User: How does this 91-residue minibinder sit on its target, a DUF4276 family protein from Sphingobacteriaceae?

Target: MIKVGLVGEDPNDTSAIKNLLEKRYKDRVLFKPLVKGIKGHQLDSPKIKKSLPIEFEDQECKFIVYIRDLDAFKSQEDKLQAKRQWFKDLDELVNNAGILLLNIWELEALIFGDIETFNKIHSIDHKFKSDPMKVKDPKGELKRITSKSKKRFHESHCPEIFKQLDIDKIEAKCSCFKDFIVEFDEKLKN

Starting design: QKKLSPKKVLKAIRTAARKAAIGKLKKKEYKDLKKIAKDNKATIKANPRMARLYYLFRKVAKELFGDDDDDDDDDDDDWDDHFRELKRRNQ

Here is the predicted structure of the unmutated complex.
Amino acid sequence: MIKVGLVGEDPNDTSAIKNLLEKRYKDRVLFKPLVKGIKGHQLDSPKIKKSLPIEFEDQECKFIVYIRDLDAFKSQEDKLQAKRQWFKDLDELVNNAGILLLNIWELEALIFGDIETFNKIHSIDHKFKSDPMKVKDPKGELKRITSKSKKRFHESHCPEIFKQLDIDKIEAKCSCFKDFIVEFDEKLKN
Amino acid sequence: QKKLSPKKVLKAIRTAARKAAIGKLKKKEYKDLKKIAKDNKATIKANPRMARLYYLFRKVAKELFGDDDDDDDDDDDDWDDHFRELKRRNQ
Repeated sequence: MIKVGLVGEDPNDTSAIKNLLEKRYKDRVLFKPLVKGIKGHQLDSPKIKKSLPIEFEDQECKFIVYIRDLDAFKSQEDKLQAKRQWFKDLDELVNNAGILLLNIWELEALIFGDIETFNKIHSIDHKFKSDPMKVKDPKGELKRITSKSKKRFHESHCPEIFKQLDIDKIEAKCSCFKDFIVEFDEKLKN
Repeated sequence: QKKLSPKKVLKAIRTAARKAAIGKLKKKEYKDLKKIAKDNKATIKANPRMARLYYLFRKVAKELFGDDDDDDDDDDDDWDDHFRELKRRNQ
């Protein structure tokens, strides 16, 4: 079993991604959430830089997956580079073998890659045939399409929703996630 | 006891390092671990994971408690030499 660390802005984000990845990798990978007591506004603080190397070594992780929302489209180069620099600054403290999973706009965009499962969970029948990576304000859109349902969407539902999503559909329709999976699979071969 | 089993040494390092990482390490605990490490130096140096974790512990603890201690300066130099060797091997 390969031990892989998880670092993210929010426990919901890391739990959701962990639940999704476990559908394919649970028999090969043990996912280890790291720096769990550090909240999103503290990700840039000196505290994470002190604790991350200790937790990485203590948990015997082979590398870290960093999960962060871009809150923009990829065309906004300055925001993209800021998130890449954050990733580099943290990962050089451990082993420079980490991977950045950068969600276009936000994590919830991935749900549009398997809208059929979302429909079942929230008792709706929304038709979606567009590119998930081009949805503006994915969280707001999920709230809008469930607004008349007894089971309205809330962002705290993401860990349980992601547990049910079809990872093959997400990979096929969500280019940011596909790019991550290609890199992740290459890391696991070593 | 002057010498501990490798498992007990690792447990002591892990416990102190976890406390240091979250800012809850006490100065007595820092001094206690330095003594355990001095008494079990060969065990720690023989295990790269123990040595790396102890190195990380010392870095954080020095920031918390300062770099000038009344403890054995020769022991500090010896650990510094070992840590430089560990870094060189990993490159």

Advisor: All structures and outcomes here come from computation, not experiment. From binder helix 1, Arg14 and Arg18 form salt bridges with target Asp58, while Ala21 rests on target Ser51 and Ile54. From helix 3, Arg49 engages target Asp58 and Glu60, Arg52 and Leu53 meet target Glu57, Leu56 covers target Pro53 and Ile54, and Glu63 pairs with target Lys50. This is our first reference, the design to beat.

User: Would it bind better or worse with glutamate in place of Arg18 and glutamine in place of Arg49, both partners of target Asp58?

Advisor: Far worse, the predictions say, with no reliable pose. Removing positive charge and adding negative charge probably suits this acidic patch poorly.

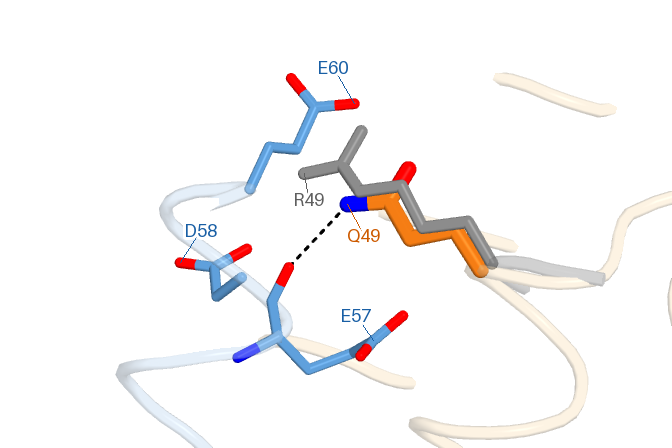
Glutamine in place of Arg49 near target Glu57, Asp58 and Glu60, with the old side chain gray, the new orange and the target blue. Each close-up shows one of several predicted models, with close polar atoms joined by dashes; some don't hold up in repeat predictions, and the text doesn't count them.

User: Ile22 has no steady contact. Does leucine there, with lysine in place of Arg49, bind more tightly?

Advisor: Yes, more tightly as modelled, so this becomes the reference. Lys49 keeps the hydrogen bond to target Asp58's backbone and forms salt bridges with both Asp58 and Glu60, which may explain the gain, though Leu22 also grazes the target. Binder Ala17 now meets target Ile54, and Ala21 shifts toward target Lys50.

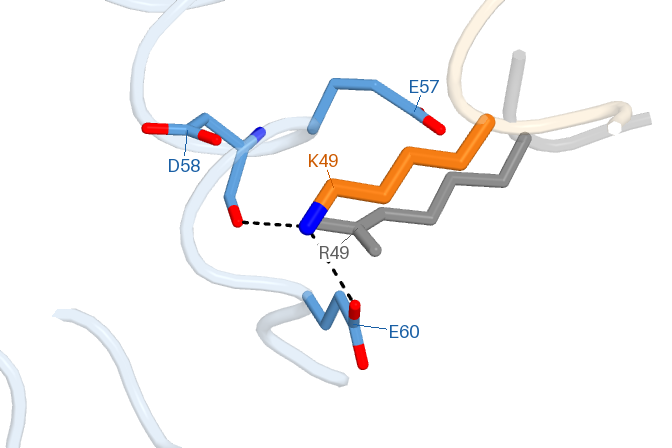
Lysine in place of Arg49, with target Glu57, Asp58 and Glu60.

User: Leu53 and Leu56 both touch target Ile54. Do isoleucine in place of Leu53 and tyrosine in place of Leu56 enhance affinity?

Advisor: No, predicted affinity is greatly diminished. Ile53 keeps target Glu57 and Asp58, and Tyr56 lies on target Pro53 and Glu57. Neither reaches Ile54, suggesting lost hydrophobic packing.

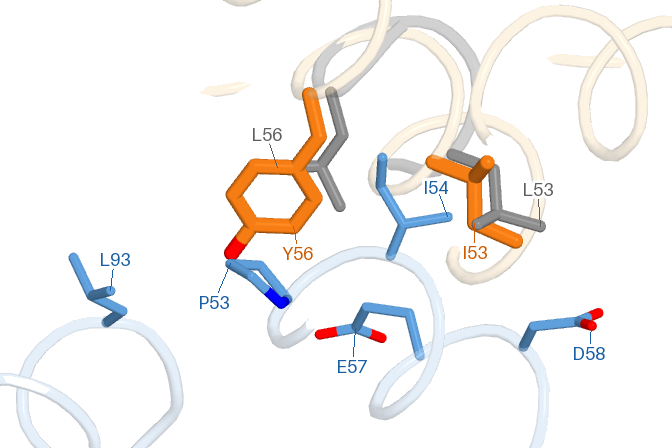
Isoleucine and tyrosine in place of Leu53 and Leu56, with target Pro53, Ile54, Glu57 and Asp58.

User: Better or worse with that tyrosine and lysine in place of Arg52, which pairs with target Glu57?

Advisor: Much worse, apparently, in the model. Lys52 touches Glu57 without a salt bridge, and Tyr56 again misses target Ile54. Either loss could matter.

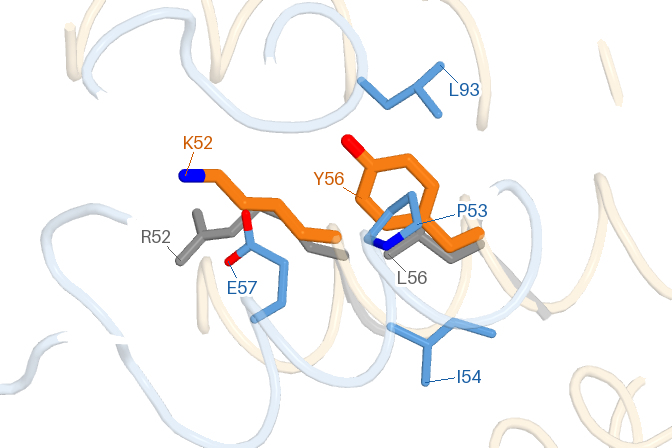
Tyrosine and lysine in place of Leu56 and Arg52, with target Pro53, Ile54 and Glu57.

User: Ala17 touches target Ile54, and Ala21 target Lys50 and Ser51. Is binding tighter with tyrosine in place of Ala17 and histidine in place of Ala21?

Advisor: No, it is predicted to be far weaker. The pose changes, with Tyr17 hydrogen-bonding to target Lys49's backbone and His21 against target Lys49 and Lys50. The rings probably cannot fit where the alanines sit.

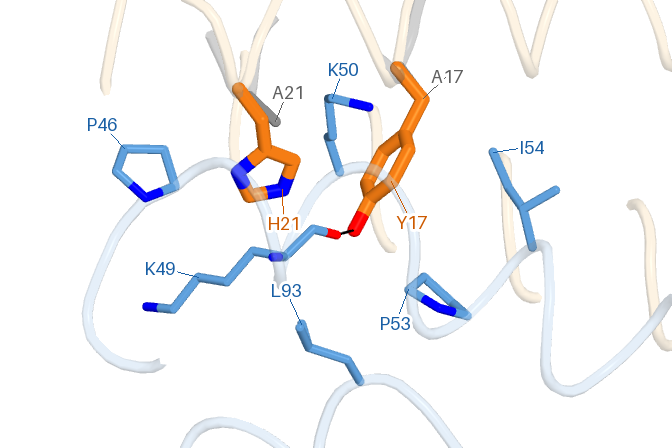
Tyrosine and histidine in place of Ala17 and Ala21 near target Lys49, Lys50 and Pro53, with the old binder overlaid on the new pose.

User: Is affinity enhanced by methionine in place of Ala17 and glutamate in place of Leu56, both on target Ile54?

Advisor: No, computed affinity drops sharply and no convincing pose emerges. Crowding or charge beside that hydrophobic residue could be responsible.

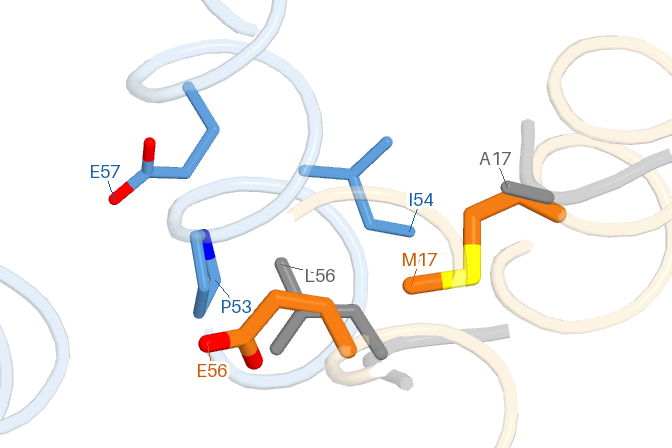
Glutamate and methionine in place of Leu56 and Ala17, with target Pro53, Ile54 and Glu57.

User: Arg14 and Leu53 both contact target Asp58. Better or worse with isoleucine in place of Arg14 and aspartate in place of Leu53?

Advisor: Far worse by prediction, with placement uncertain. The mutations remove a salt bridge partner and bring an acid toward target Glu57 and Asp58, plausibly causing repulsion.

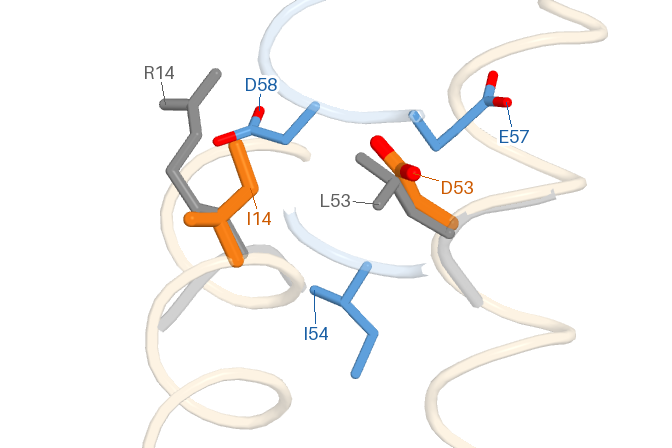
Aspartate and isoleucine in place of Leu53 and Arg14, overlaid on the earlier pose, with target Ile54, Glu57 and Asp58.

User: Does arginine in place of Lys49, partner of target Asp58 and Glu60, tighten binding alongside glutamate in place of Leu56?

Advisor: No, modelled binding is weaker. Arg49 only rests against Glu60, while Glu56 still touches target Pro53 and Ile54. The lost salt bridges and the charge on a hydrophobic surface are both suspects.

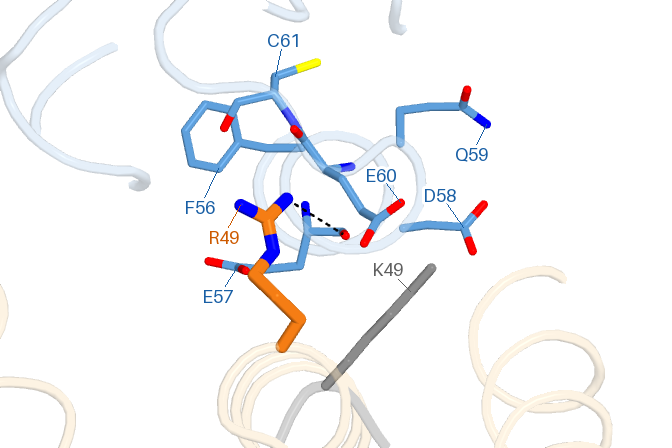
Arginine in place of Lys49, with target Glu57, Asp58 and Glu60.

User: Asp32, in helix 2, has no steady contact, and Val60 touches target Lys50. Do threonine in place of Asp32 and asparagine in place of Val60 enhance affinity?

Advisor: Yes, predicted affinity is enhanced, and both mutations join the reference. Thr32 makes no lasting contact and Asn60 only brushes target Lys50 and Ile54, so the contacts don't explain the gain.

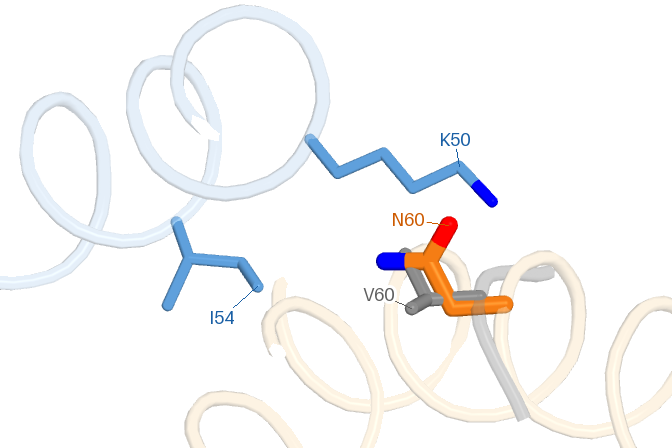
Asparagine in place of Val60, with target Lys50 and Ile54.

User: Better or worse with isoleucine in place of Ala17 and tryptophan in place of Leu56, both over target Ile54?

Advisor: Much worse in the prediction, which finds no dependable pose. Together, the larger side chains may overfill that space.

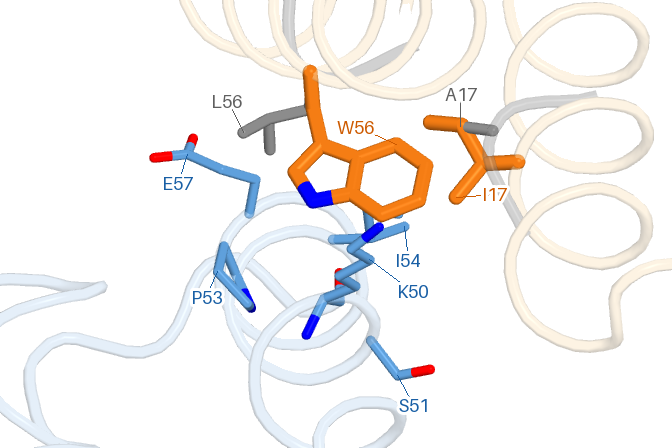
Tryptophan and isoleucine in place of Leu56 and Ala17, overlaid on the earlier pose, with target Pro53 and Ile54.

User: Does this reference bind more tightly with isoleucine in place of Leu53 and tyrosine in place of Leu56, both on target Ile54?

Advisor: No, about as tightly in the model. Ile53 again loses Ile54, but Tyr56 now holds both target Pro53 and Ile54. The same pair was costly earlier, so its effect seems to depend on the surrounding sequence.

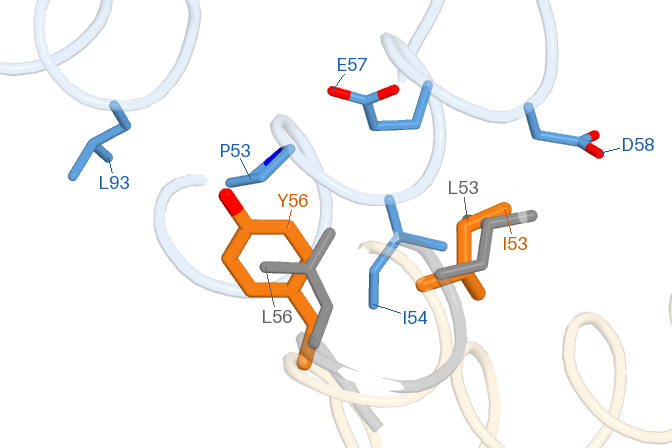
Isoleucine and tyrosine in place of Leu53 and Leu56, with target Pro53, Ile54, Glu57 and Asp58.

User: Arg18 bridges target Glu55 and Asp58. Does tyrosine there, with tryptophan in place of Leu56, enhance affinity?

Advisor: No, computed affinity is diminished. Trp56 keeps the leucine's contacts, and Tyr18 hydrogen-bonds to Asp58, but the arginine's salt bridges disappear, as does binder Lys49's with Asp58. Weaker charge pairing is a likely cause.

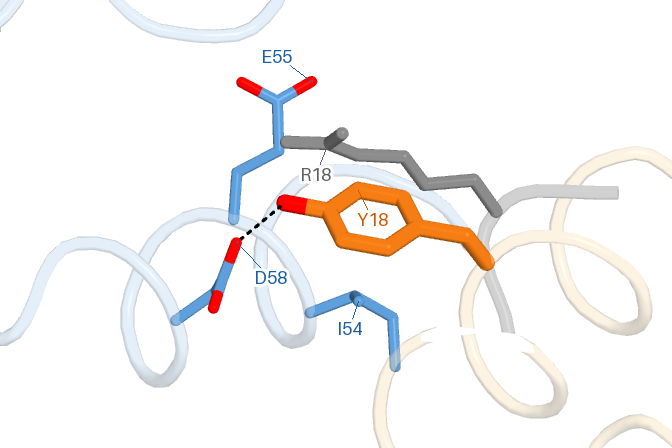
Tyrosine in place of Arg18, with target Ile54, Glu55 and Asp58.

User: Better or worse with methionine in place of Leu56 and arginine in place of Glu63, the partner of target Lys50?

Advisor: Far worse, as modelled. Met56 keeps target Pro53 and Ile54 and adds Glu57, but Arg63 finds no partner and binder Arg18 loses target Asp58. Reversing the charge facing Lys50 may be the larger problem.

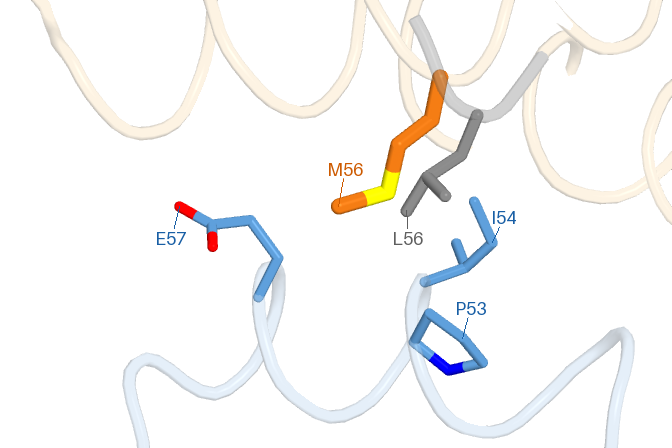
Methionine in place of Leu56, with target Pro53, Ile54 and Glu57.

User: Is binding now tighter with lysine in place of Arg52, on target Glu57, and tyrosine in place of Leu56?

Advisor: No, it should be just as tight by prediction. This time Lys52 forms a salt bridge with Glu57 and Tyr56 retains target Ile54, which may be why the pair is tolerated.

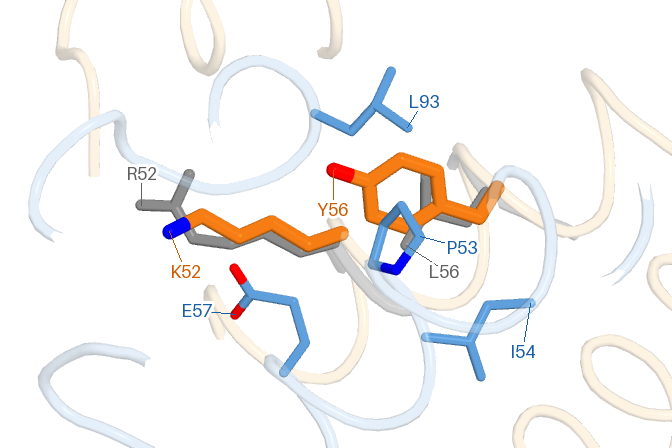
Tyrosine and lysine in place of Leu56 and Arg52, with target Pro53, Ile54 and Glu57.

User: Does that lysine enhance affinity with histidine in place of Tyr55, which has no steady contact?

Advisor: No, expected affinity is comparable. Lys52 lies against target Glu57 as arginine does and His55 stays uninvolved, so little changes at the interface.

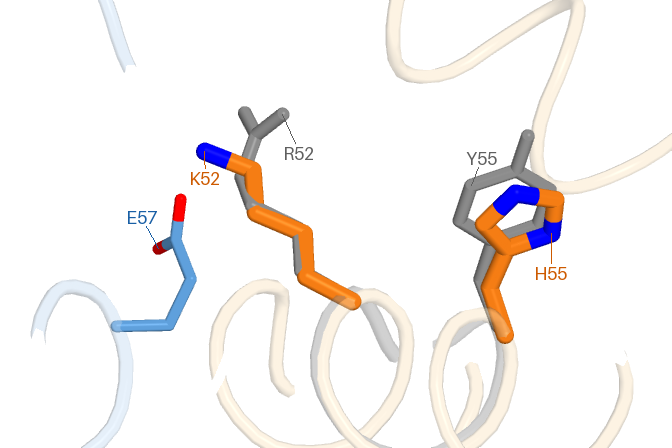
Lysine and histidine in place of Arg52 and Tyr55, with target Glu57.

User: Better or worse with isoleucine in place of Leu53, on target Ile54, Glu57 and Asp58, and lysine in place of Asp77, a helix 4 residue without steady contacts?

Advisor: Neither, predicted binding is similar. Lys77 gains no partner and Ile53 gives up only Ile54, a contact this position can apparently spare.

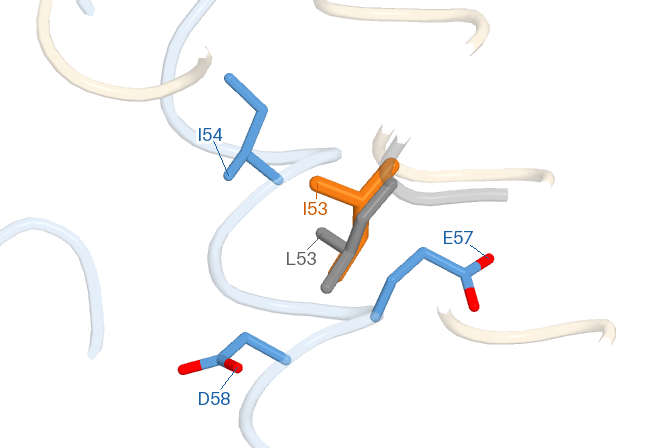
Isoleucine in place of Leu53, with target Ile54, Glu57 and Asp58.

User: Is binding tighter with tyrosine in place of Arg18, which bridges target Glu55 and Asp58, and glutamate in place of Ala21, on target Lys50?

Advisor: No, far weaker as computed, with no trustworthy pose. Losing the arginine's charge while enlarging a close-fitting alanine may be too much.

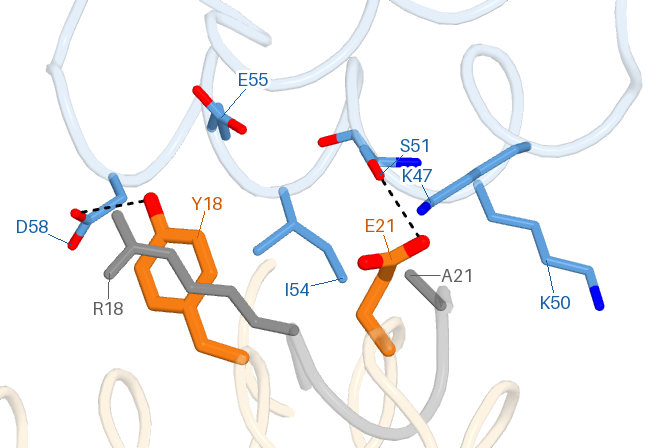
Glutamate and tyrosine in place of Ala21 and Arg18, with target Lys50, Ser51, Glu55 and Asp58.

User: Lys49 holds target Asp58 and Glu60, and Asn60 grazes target Lys50 and Ile54. Do arginine in place of Lys49 and histidine in place of Asn60 enhance affinity?

Advisor: No, predicted affinity is diminished. Arg49 keeps the salt bridges and His60 hydrogen-bonds to Lys50's backbone, but neither Arg49 nor binder Leu53 packs against Asp58. A looser fit there may be the cost.

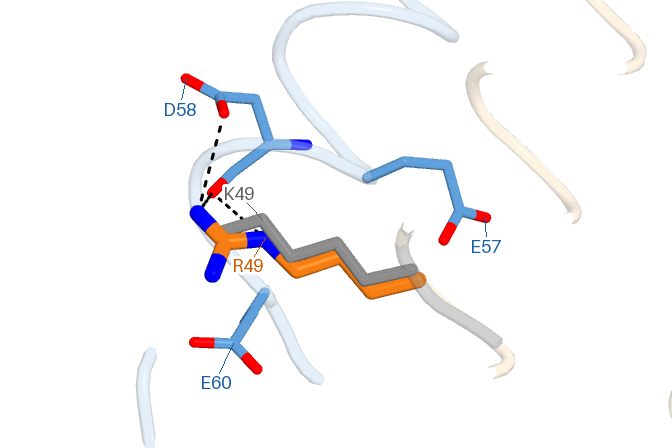
Arginine in place of Lys49, with target Glu57, Asp58 and Glu60.

User: Which design comes out best?

Advisor: The one carrying Leu22, Thr32, Lys49 and Asn60. It is predicted to bind far better than the start, with a confidently modelled interface.

Final design: QKKLSPKKVLKAIRTAARKAALGKLKKKEYKTLKKIAKDNKATIKANPKMARLYYLFRKNAKELFGDDDDDDDDDDDDWDDHFRELKRRNQ

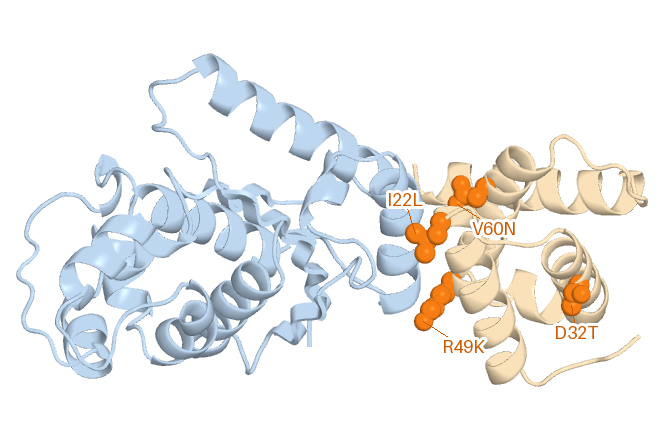
The final complex, with the target pale blue, the binder pale orange and the mutated side chains as orange spheres.

User: What does this target want from a binder?

Advisor: The predictions favor positive charge around its acidic patch: binder Arg14 and Arg18 on target Asp58, Arg18 also on target Glu55, and Lys49 between target Asp58 and Glu60. Binder position 52 accepts arginine or lysine beside target Glu57, while an acid at 63 complements target Lys50.

Around target Pro53 and Ile54, they favor alanines at binder positions 17 and 21 and leucines at 53 and 56, with isoleucine at 53 and tyrosine at 56 tolerated in the final sequence. They disfavor bulk at 17 and 21, acids at 18, 53 and 56, and a positive charge at 63. Because the mutations come in pairs, these single-position preferences remain inferences.